Scientist: The target is a MerR family transcriptional regulator from Betaproteobacteria.
Target sequence: MGEQVFNITELAQEFDITTRAIRFYEDQGLLEPERAGQRRIYNRRDRVRLMLILRGKRIGLSLQEIRELFALYDAAHDDAPQLQEFIRILARKEQQLLAQMEDIKVVLTEIGQLRGQCEKSLGKRANGHNQAKEL
Starting binder: MSRRRRPHAFFHPFFRLLYSSFPPRSSSVSEEERLEDALIFFEYAVEDEGIDEEEVVKFLADEMGYDEEEIEEVIRRYEASQ

Folding the sequences together gives this model.
């Protein structure tokens, strides 16, 4: 078992992304596949990193932030400056998410007001046709 | 203690941020995707890092927020792929 490897096409298909995206992540220093001649060889560690890149992007982390998190894991230590940097990253994301929540609340309120106005207009039109609609 | 040289690097809060974050599971993440991610992680942790399956199970439960049924499914899939 020991050595499972993947080519770039297999990984792209597994995660439903393009091979171009995977090469871009390598260029950004997020993946370091082995080489067999000109071909890139990805192992299970590379597959986990690709998974983490894609999930991090989904929750709004930048590639820079993902790189910083990988550097923390590669250091394998509770270095106080690196933990402080991680705390700062988390605080920024918390504020971003709280702001998104407020934006969603505003939009929901606006949708409710618009729907209410449409219902009033329909009630007025129906009033010319059905007077029992009064609430 | 049979801890590998890098359990902290691999099990650190980055995974918490992605998997057991608030709110509970994003509505865009299917149960199947959640299980597949756990399997990818489990395979790597056991096969490449040599971490005991029990330690990986504990991390999935305690730090990544997987429940018992999800973990049993991950183990079943892992064993089927052997």
Everything below about structure or binding is a structural model's prediction, plausible but not tested by experiment. The first variant is Phe15→Leu/Glu43→Ser/Tyr44→His, with position 15 in the binder's helix 1 and the other two in helix 2. How does it compare with the starting design?

Colleague: Predicted binding is far weaker, so the starting design remains the current lead. There, Phe15 packs against the target's Leu52, Glu43 forms a salt bridge with target Arg47, and Tyr44 lies over target Arg44, Arg45 and Val48. The variant gives no pose reliable enough to read new contacts from. All three new side chains are smaller, which may leave this surface less well covered.

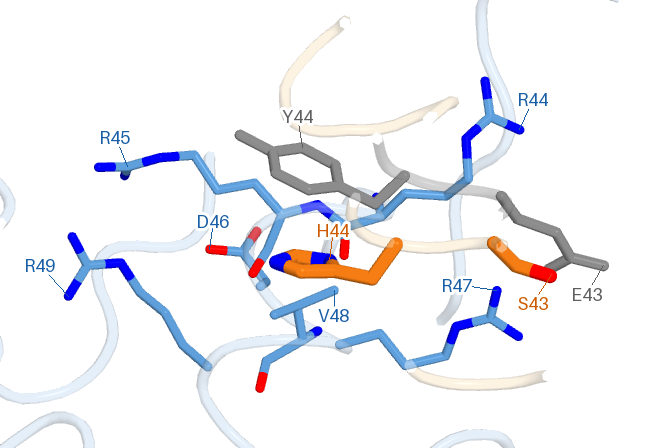
Tyr44→His and Glu43→Ser near target Arg44, Arg45 and Arg47, with the variant laid onto the earlier design's pose; old side chains are gray, new ones orange and the target's residues blue. Throughout, dashed lines are the polar contacts of just the one model drawn; a bond that most other predictions lack is treated as absent in the text.

Scientist: Next is Leu17→Gln/Tyr44→Glu, one replacement in each of the same two helices.

Colleague: That variant is also far weaker by prediction, and it is dropped. Leu17 sits against target Ile59 and Leu90, a greasy spot where glutamine's polar end is probably unwelcome. Glu44 would bring negative charge to target Arg44 and Arg45, yet the model still finds no dependable pose. The two effects can't be separated.

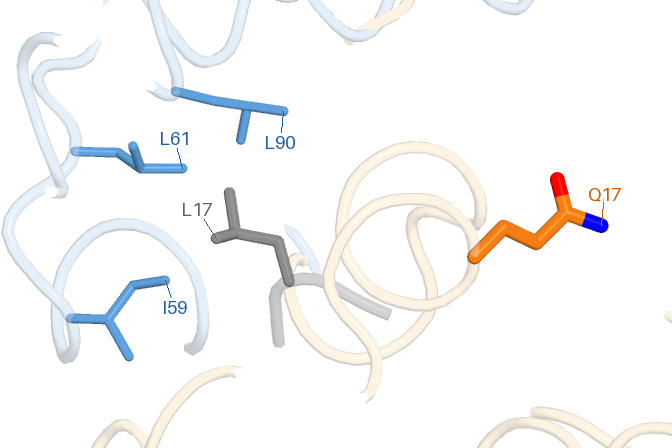
Leu17→Gln near target Ile59, Leu61 and Leu90, with the variant laid onto the earlier design's pose.

Scientist: What about Phe15→Glu/Leu18→Phe/Phe22→Tyr? The first two are in helix 1, the third in the loop after it.

Colleague: Predicted binding is weaker, and the lead stands. Before the change, Phe15 touches target Leu52, Leu18 nestles among Leu52, Arg55 and Ile59, and Phe22 reaches Leu97. The new arrangement is too uncertain to interpret. A charged Glu15 facing Leu52 is a likely problem, though the other two replacements may contribute.

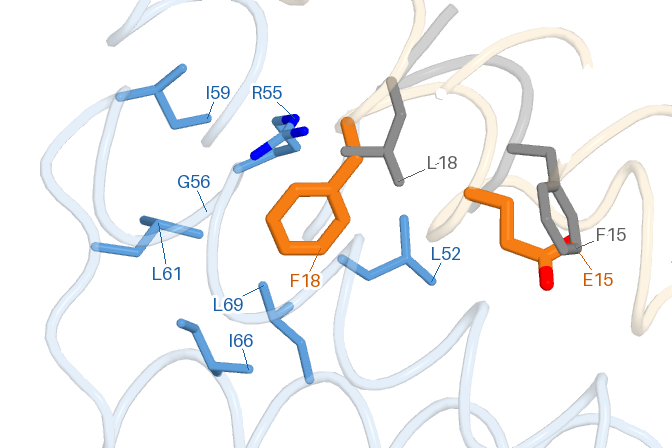
Leu18→Phe and Phe15→Glu near target Leu52, Arg55, Ile59 and Leu69.

Scientist: Now two helix 2 positions together: Glu36→Arg/Glu43→Gln.

Colleague: Here predicted binding is stronger, so both replacements are carried forward. Glu36 has no steady contact with the target, whereas Arg36 hydrogen-bonds to the backbone of target Glu14 and packs on Glu14 and Phe15. Gln43 exchanges the salt bridge with target Arg47 for a hydrogen bond. Arginine's positive charge beside Glu14 probably suits this spot, but the pair was only tested together.

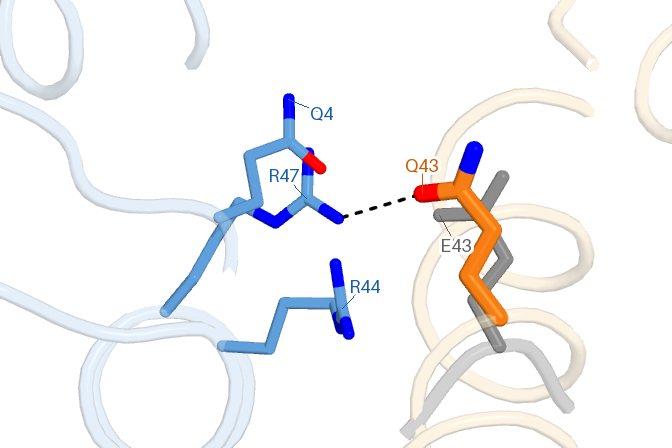
Glu43→Gln near target Gln4, Arg44 and Arg47.

Scientist: On that new lead, consider Phe14→Tyr/Phe22→Tyr/Phe41→Lys, in helix 1, the loop and helix 2.

Colleague: It comes out far weaker in the predictions and goes no further. In the current lead Phe14 packs on target Leu72, Leu83 and Phe86, while Phe22 and Phe41 only graze Arg58 and Met51. No trustworthy pose emerges for the variant. Tyrosine's added hydroxyl may sit poorly in Phe14's greasy surroundings.

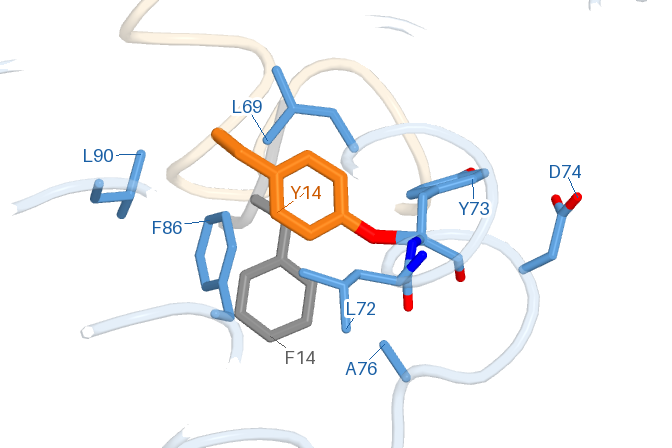
Phe14→Tyr near target Leu69, Leu72, Tyr73 and Phe86.

Scientist: And Ser21→Ala/Arg36→Lys, a loop residue plus the helix 2 arginine?

Colleague: Predicted binding is weaker, so Ser21 and Arg36 stay. Lys36 keeps the positive charge but only just reaches target Glu14, losing the backbone hydrogen bond and the packing on Phe15. Ser21 had little contact to lose. Elsewhere, the backbones of Leu18 and Tyr19 give up hydrogen bonds to target Arg55. Lysine's different shape may explain part of this.

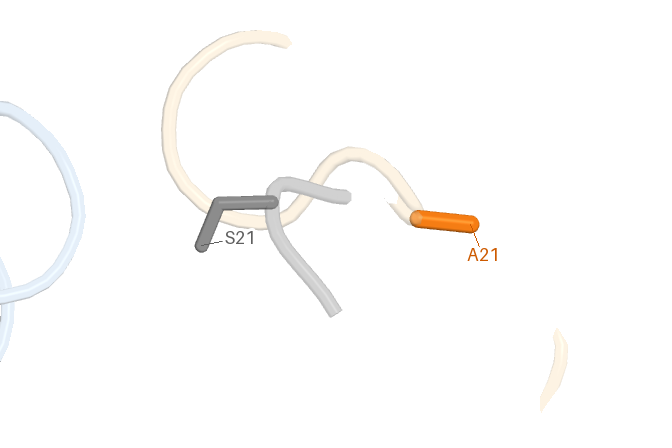
Ser21→Ala, with the old binder laid onto the new pose; no target residue is close enough to be drawn.

Scientist: The next variant is Ala9→Lys/Leu18→Met/Tyr19→Met, one loop position and two neighbours in helix 1.

Colleague: Stronger predicted binding, and all three replacements join the current lead. Ala9 barely meets target Tyr73; Lys9 forms a salt bridge with target Asp79, a sensible pairing of opposite charges. Met18 keeps Leu52 and trades Leu69 for Leu61 and Ile66. Met19 moves from Leu52 to Met51 and Arg55, retaining its backbone hydrogen bond to Arg55. The whole pose shifts, so credit can't be divided.

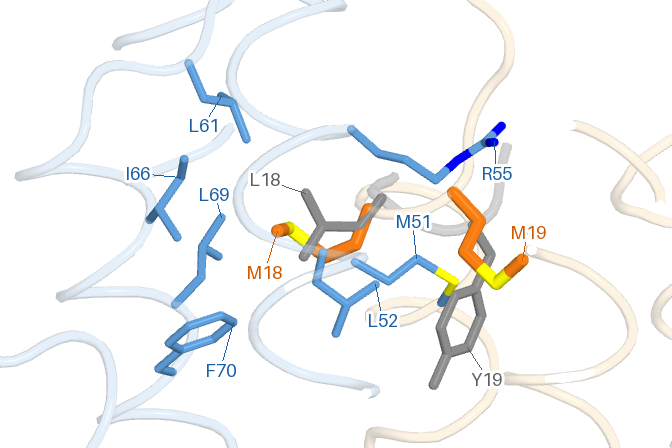
Leu18→Met and Tyr19→Met near target Met51, Leu52, Arg55, Leu61 and Ile66.

Scientist: Try Phe14→Ile/Ser21→Glu/Glu47→Asp, spread over helix 1, the loop and helix 2.

Colleague: The model predicts weaker binding, and none of the three is kept. Ile14 holds on to target Leu69 and Tyr73 but loses Leu52 and Phe70, perhaps because it is smaller than phenylalanine. Asp47, shorter than glutamate, hardly reaches target Arg44. Glu21 does gain a salt bridge with target Arg55, but that doesn't rescue the combination.

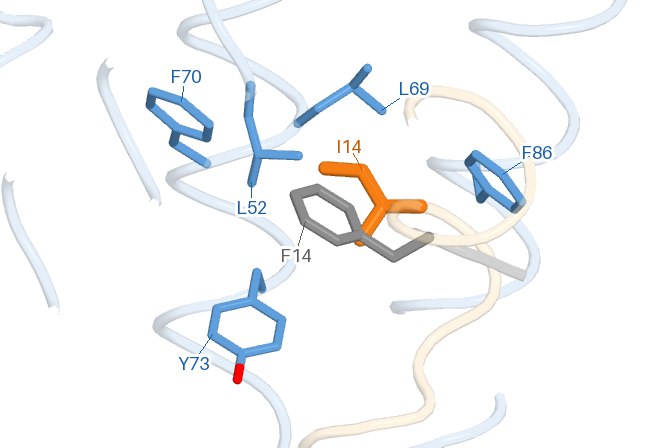
Phe14→Ile near target Leu52, Leu69, Phe70 and Tyr73.

Scientist: Then His8→Met/Phe10→Trp/Ile40→Arg, two loop positions and one in helix 2.

Colleague: Far weaker, according to the predictions; the lead is unchanged. His8 loses its hydrogen bond to the backbone of target Tyr73 when it becomes methionine, and Trp10 loses Phe10's packing on Gln82, Leu83 and Phe86. Arg40 gains a salt bridge with target Glu14, but gives up Val48 and puts like charge near Arg47, a plausible cost.

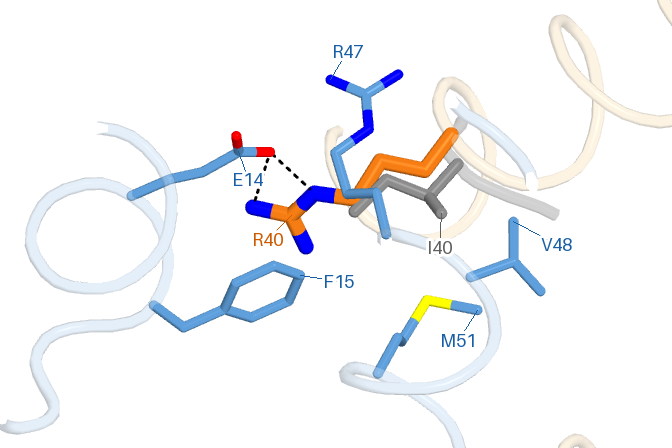
Ile40→Arg near target Glu14, Phe15, Arg47, Val48 and Met51.

Scientist: Two of those positions return in His8→Asn/Phe10→Ile/Ser21→Glu, all in loops.

Colleague: This time predicted binding is stronger, and all three are carried forward. Asn8 keeps the hydrogen bond to the backbone of target Tyr73 and adds one to Gln82, plus packing on His77. Ile10 still packs on Gln82, Leu83 and Phe86, now with Leu72 and Tyr73 as well. Glu21 pairs with target Arg55, a reasonable match of charges. Their separate shares are unknown.

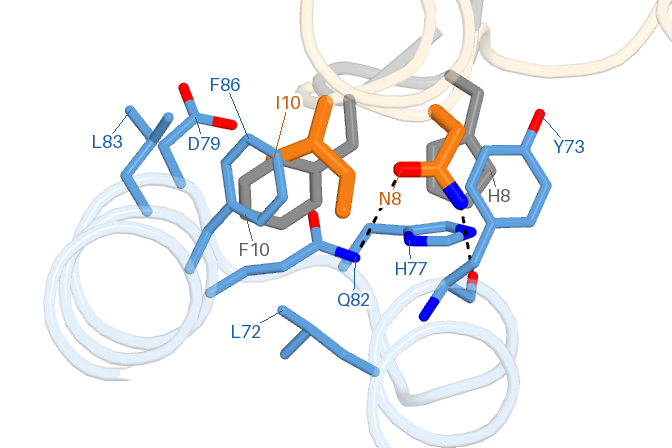
Phe10→Ile and His8→Asn near target Tyr73, His77, Gln82, Leu83 and Phe86.

Scientist: What does Val29→Ile/Val74→Ala/Ile75→Leu do, with one replacement in a loop and two in helix 4?

Colleague: It weakens predicted binding, so the lead keeps its original residues. Val29 packs on target Arg58, while Ile29 merely brushes Arg55 and Arg58. Positions 74 and 75 make no steady contact with the target before or after. Asn8 also loses its hydrogen bond to Gln82. The contacts don't show which replacement is responsible.

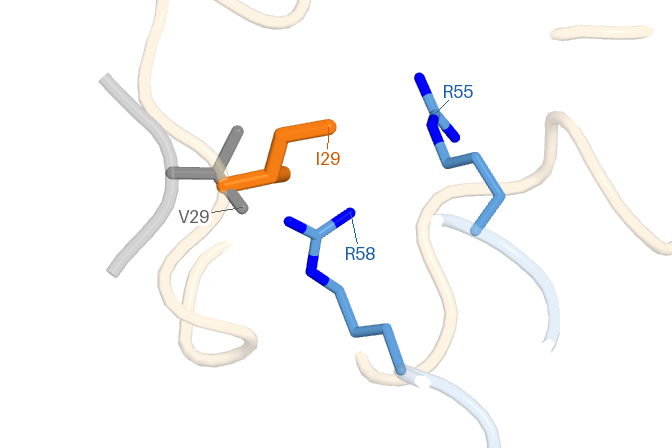
Val29→Ile near target Arg55 and Arg58.

Scientist: Back to helix 1 with Pro13→Leu/Phe14→Ile.

Colleague: Predicted binding is weaker, and both are set aside. Leu13 packs on target Phe86 just as Pro13 does. Ile14 keeps Leu69 and Tyr73 and picks up Phe86, but again loses Leu52 and Phe70, as might be expected of a smaller side chain without an aromatic ring. Met18 and Met19 gain some packing without making up the difference.

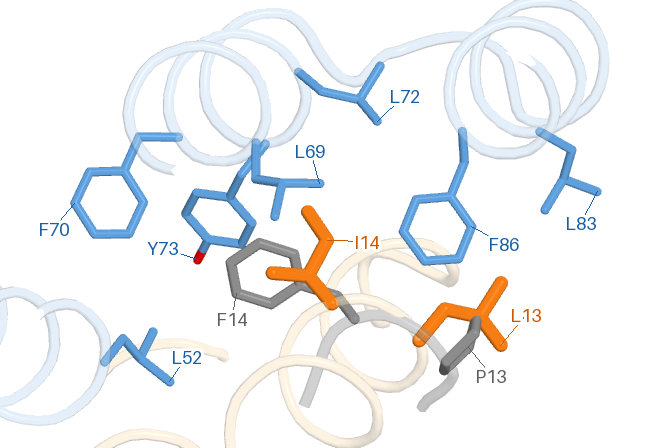
Phe14→Ile and Pro13→Leu near target Leu52, Leu69, Phe70, Tyr73 and Phe86.

Scientist: How about Arg3→Glu/Leu39→Phe/Lys58→Arg, in a loop, helix 2 and helix 3?

Colleague: Predicted binding is essentially unchanged, and the variant isn't adopted. Positions 3 and 58 have no steady contact with the target either way, and Phe39 only skims Arg47. Gln43 picks up a hydrogen bond to target Gln4, with no visible benefit. Replacements this far from the interface would be expected to matter little.

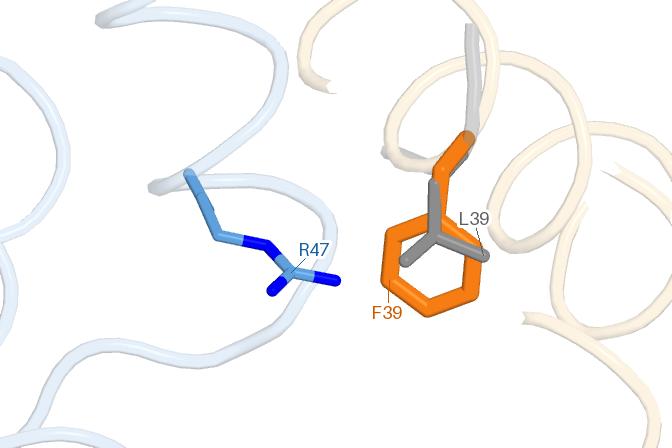
Leu39→Phe near target Arg47.

Scientist: Next, Phe22→Lys/Gln43→Met, in the loop and helix 2.

Colleague: That is weaker by prediction, so the lead holds. Phe22 packs on target Ile59, and Lys22 has no steady contact there. Met43 stays near Arg47 but loses the hydrogen bond Gln43 made to it. Methionine's side chain is nonpolar, which probably suits this arginine-rich patch less well.

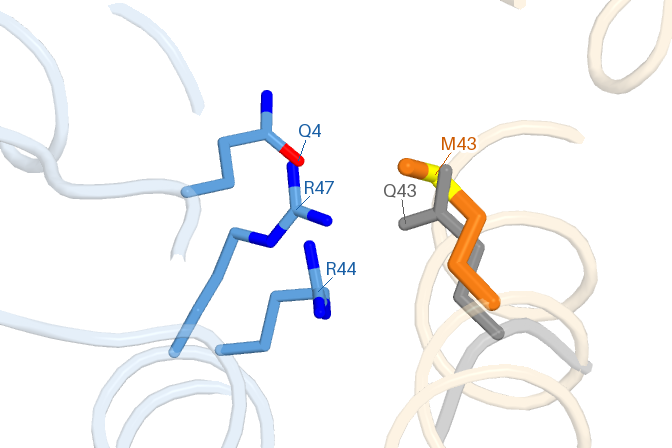
Gln43→Met near target Gln4, Arg44 and Arg47.

Scientist: Position 43 also appears in Phe14→Tyr/Gln43→Gly/Glu47→Arg.

Colleague: Predicted binding is far weaker, and nothing is kept. Tyr14 loses target Leu52 and Tyr73 while gaining Phe86. Gly43, with no side chain to offer, has no steady contact. Arg47 sits close to target Arg44, where like charges should repel. Asn8 also loses its contacts with Tyr73 and Gln82, so the damage is widespread.

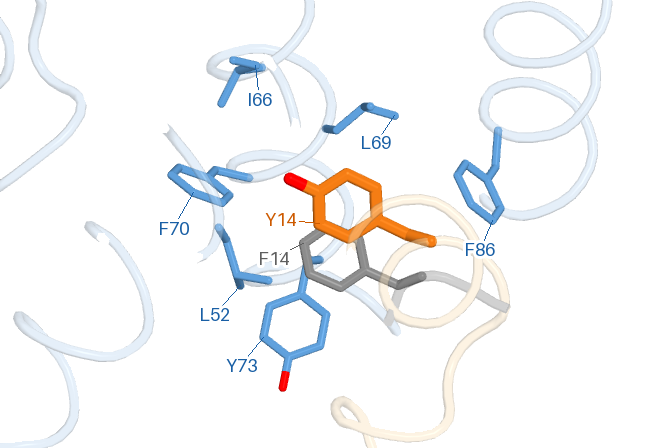
Phe14→Tyr near target Leu52, Leu69, Phe70, Tyr73 and Phe86.

Scientist: And Pro13→Glu/Glu33→Phe/Arg36→Gln, one in helix 1 and two in helix 2?

Colleague: Far weaker again in the model, with no pose solid enough to examine. The current lead has Pro13 on target Phe86, Glu33 in a salt bridge with Arg58, and Arg36 hydrogen-bonded to the backbone of Glu14. Phe33 and Gln36 both lack the charges found there, a likely but unproven cause.

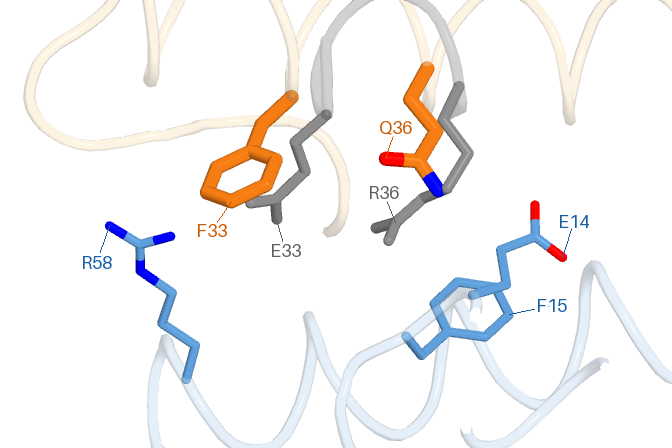
Arg36→Gln and Glu33→Phe near target Glu14, Phe15 and Arg58.

Scientist: Consider Glu21→Met/Val29→Leu/Glu47→Lys, two loop residues and one in helix 2.

Colleague: Predicted binding is weaker, and the lead is retained. Met21 can't form the salt bridge Glu21 has with target Arg55. Leu29 loses Val29's packing on Arg58. Lys47 still packs on target Arg44, but now as a like charge. Losing favourable charge pairing is the likeliest common thread.

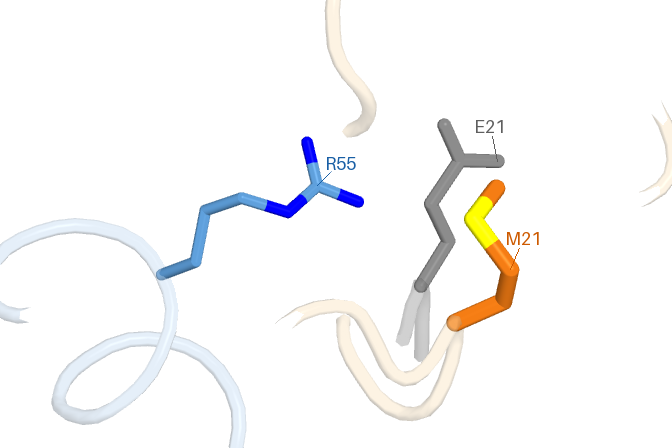
Glu21→Met near target Arg55.

Scientist: Phe14→Met/Glu49→Asp is next, in helices 1 and 2.

Colleague: It is predicted to bind more weakly, so both originals stay. Met14 keeps target Leu69 and Tyr73 but loses Leu52 and Phe70. Asp49 preserves Glu49's hydrogen bond to Tyr73, so suspicion leans towards position 14, where methionine lacks the aromatic ring.

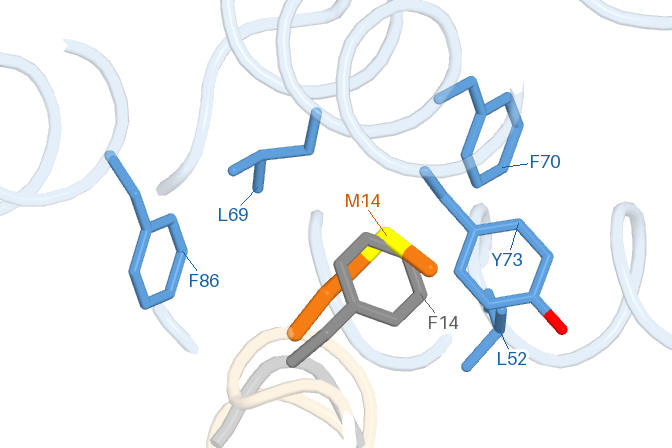
Phe14→Met near target Leu52, Leu69, Phe70 and Tyr73.

Scientist: What happens with Phe11→Ile/Arg36→Leu/Glu49→Leu?

Colleague: Predicted binding is far weaker, and the lead is unchanged. In helix 2, Leu36 loses the hydrogen bond to the backbone of target Glu14, and Leu49 loses the one to Tyr73; neither leucine has a polar side chain to replace it. In helix 1, Phe11 had little contact to begin with. The pose shifts, and Asn8 loses its contacts too.

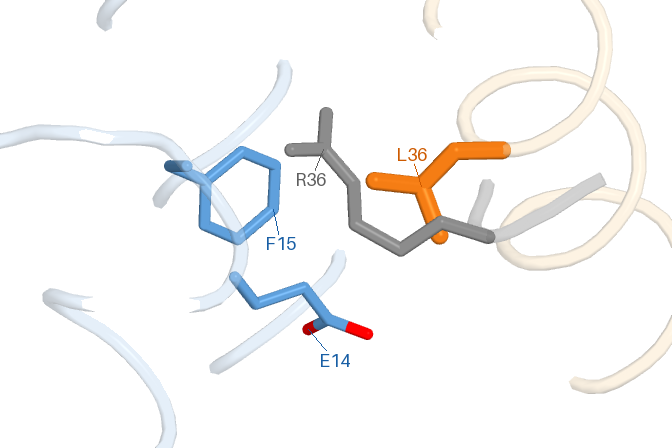
Arg36→Leu near target Glu14 and Phe15.

Scientist: Which design stands at the end?

Colleague: The lead from the Asn8/Ile10/Glu21 variant, which also carries Lys9, Met18, Met19, Arg36 and Gln43. Its predicted binding is far stronger than the starting design's.
Final design: MSRRRRPNKIFHPFFRLMMSEFPPRSSSVSEEERLRDALIFFQYAVEDEGIDEEEVVKFLADEMGYDEEEIEEVIRRYEASQ

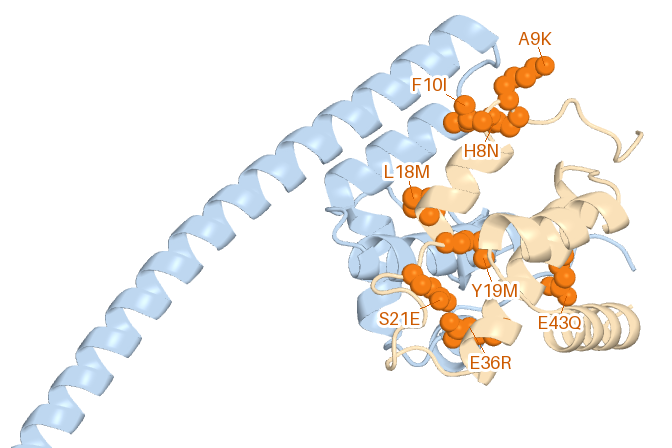
The whole final complex, with the target pale blue, the binder pale orange and the side chains that differ from the start as orange spheres.

Scientist: So what does this target want from a binder?

Colleague: The predictions favor a greasy helix 1 and a charged, polar helix 2. Phe14, Phe15, Leu17 and Met18 cover the target's Leu52, Leu69 and nearby nonpolar residues. Phe14 looks the least replaceable: tyrosine, isoleucine and methionine all accompany weaker predictions, though never alone.

Helix 2 faces arginines. Glutamates at 33 and 47 and Asp48 suit Arg58 and Arg44, Tyr44 covers Arg45 and Val48, and Gln43 serves Arg47 better than the alternatives tried. Ile40 should stay nonpolar. Arg36 is the exception in charge, because it meets Glu14; lysine, glutamine and leucine there all coincide with losses.

In the loops, Asn8 suits Tyr73 and Gln82, Lys9 suits Asp79, Ile10 fills a nonpolar patch, and Glu21 pairs with Arg55. Glu21 appears in both a weaker and a stronger variant, so its salt bridge alone doesn't decide the outcome.

What to avoid is positive charge facing the arginines, polar groups in the greasy patch, and side chains too short to keep their contacts. Since every variant combined replacements, these remain leanings rather than proven single effects.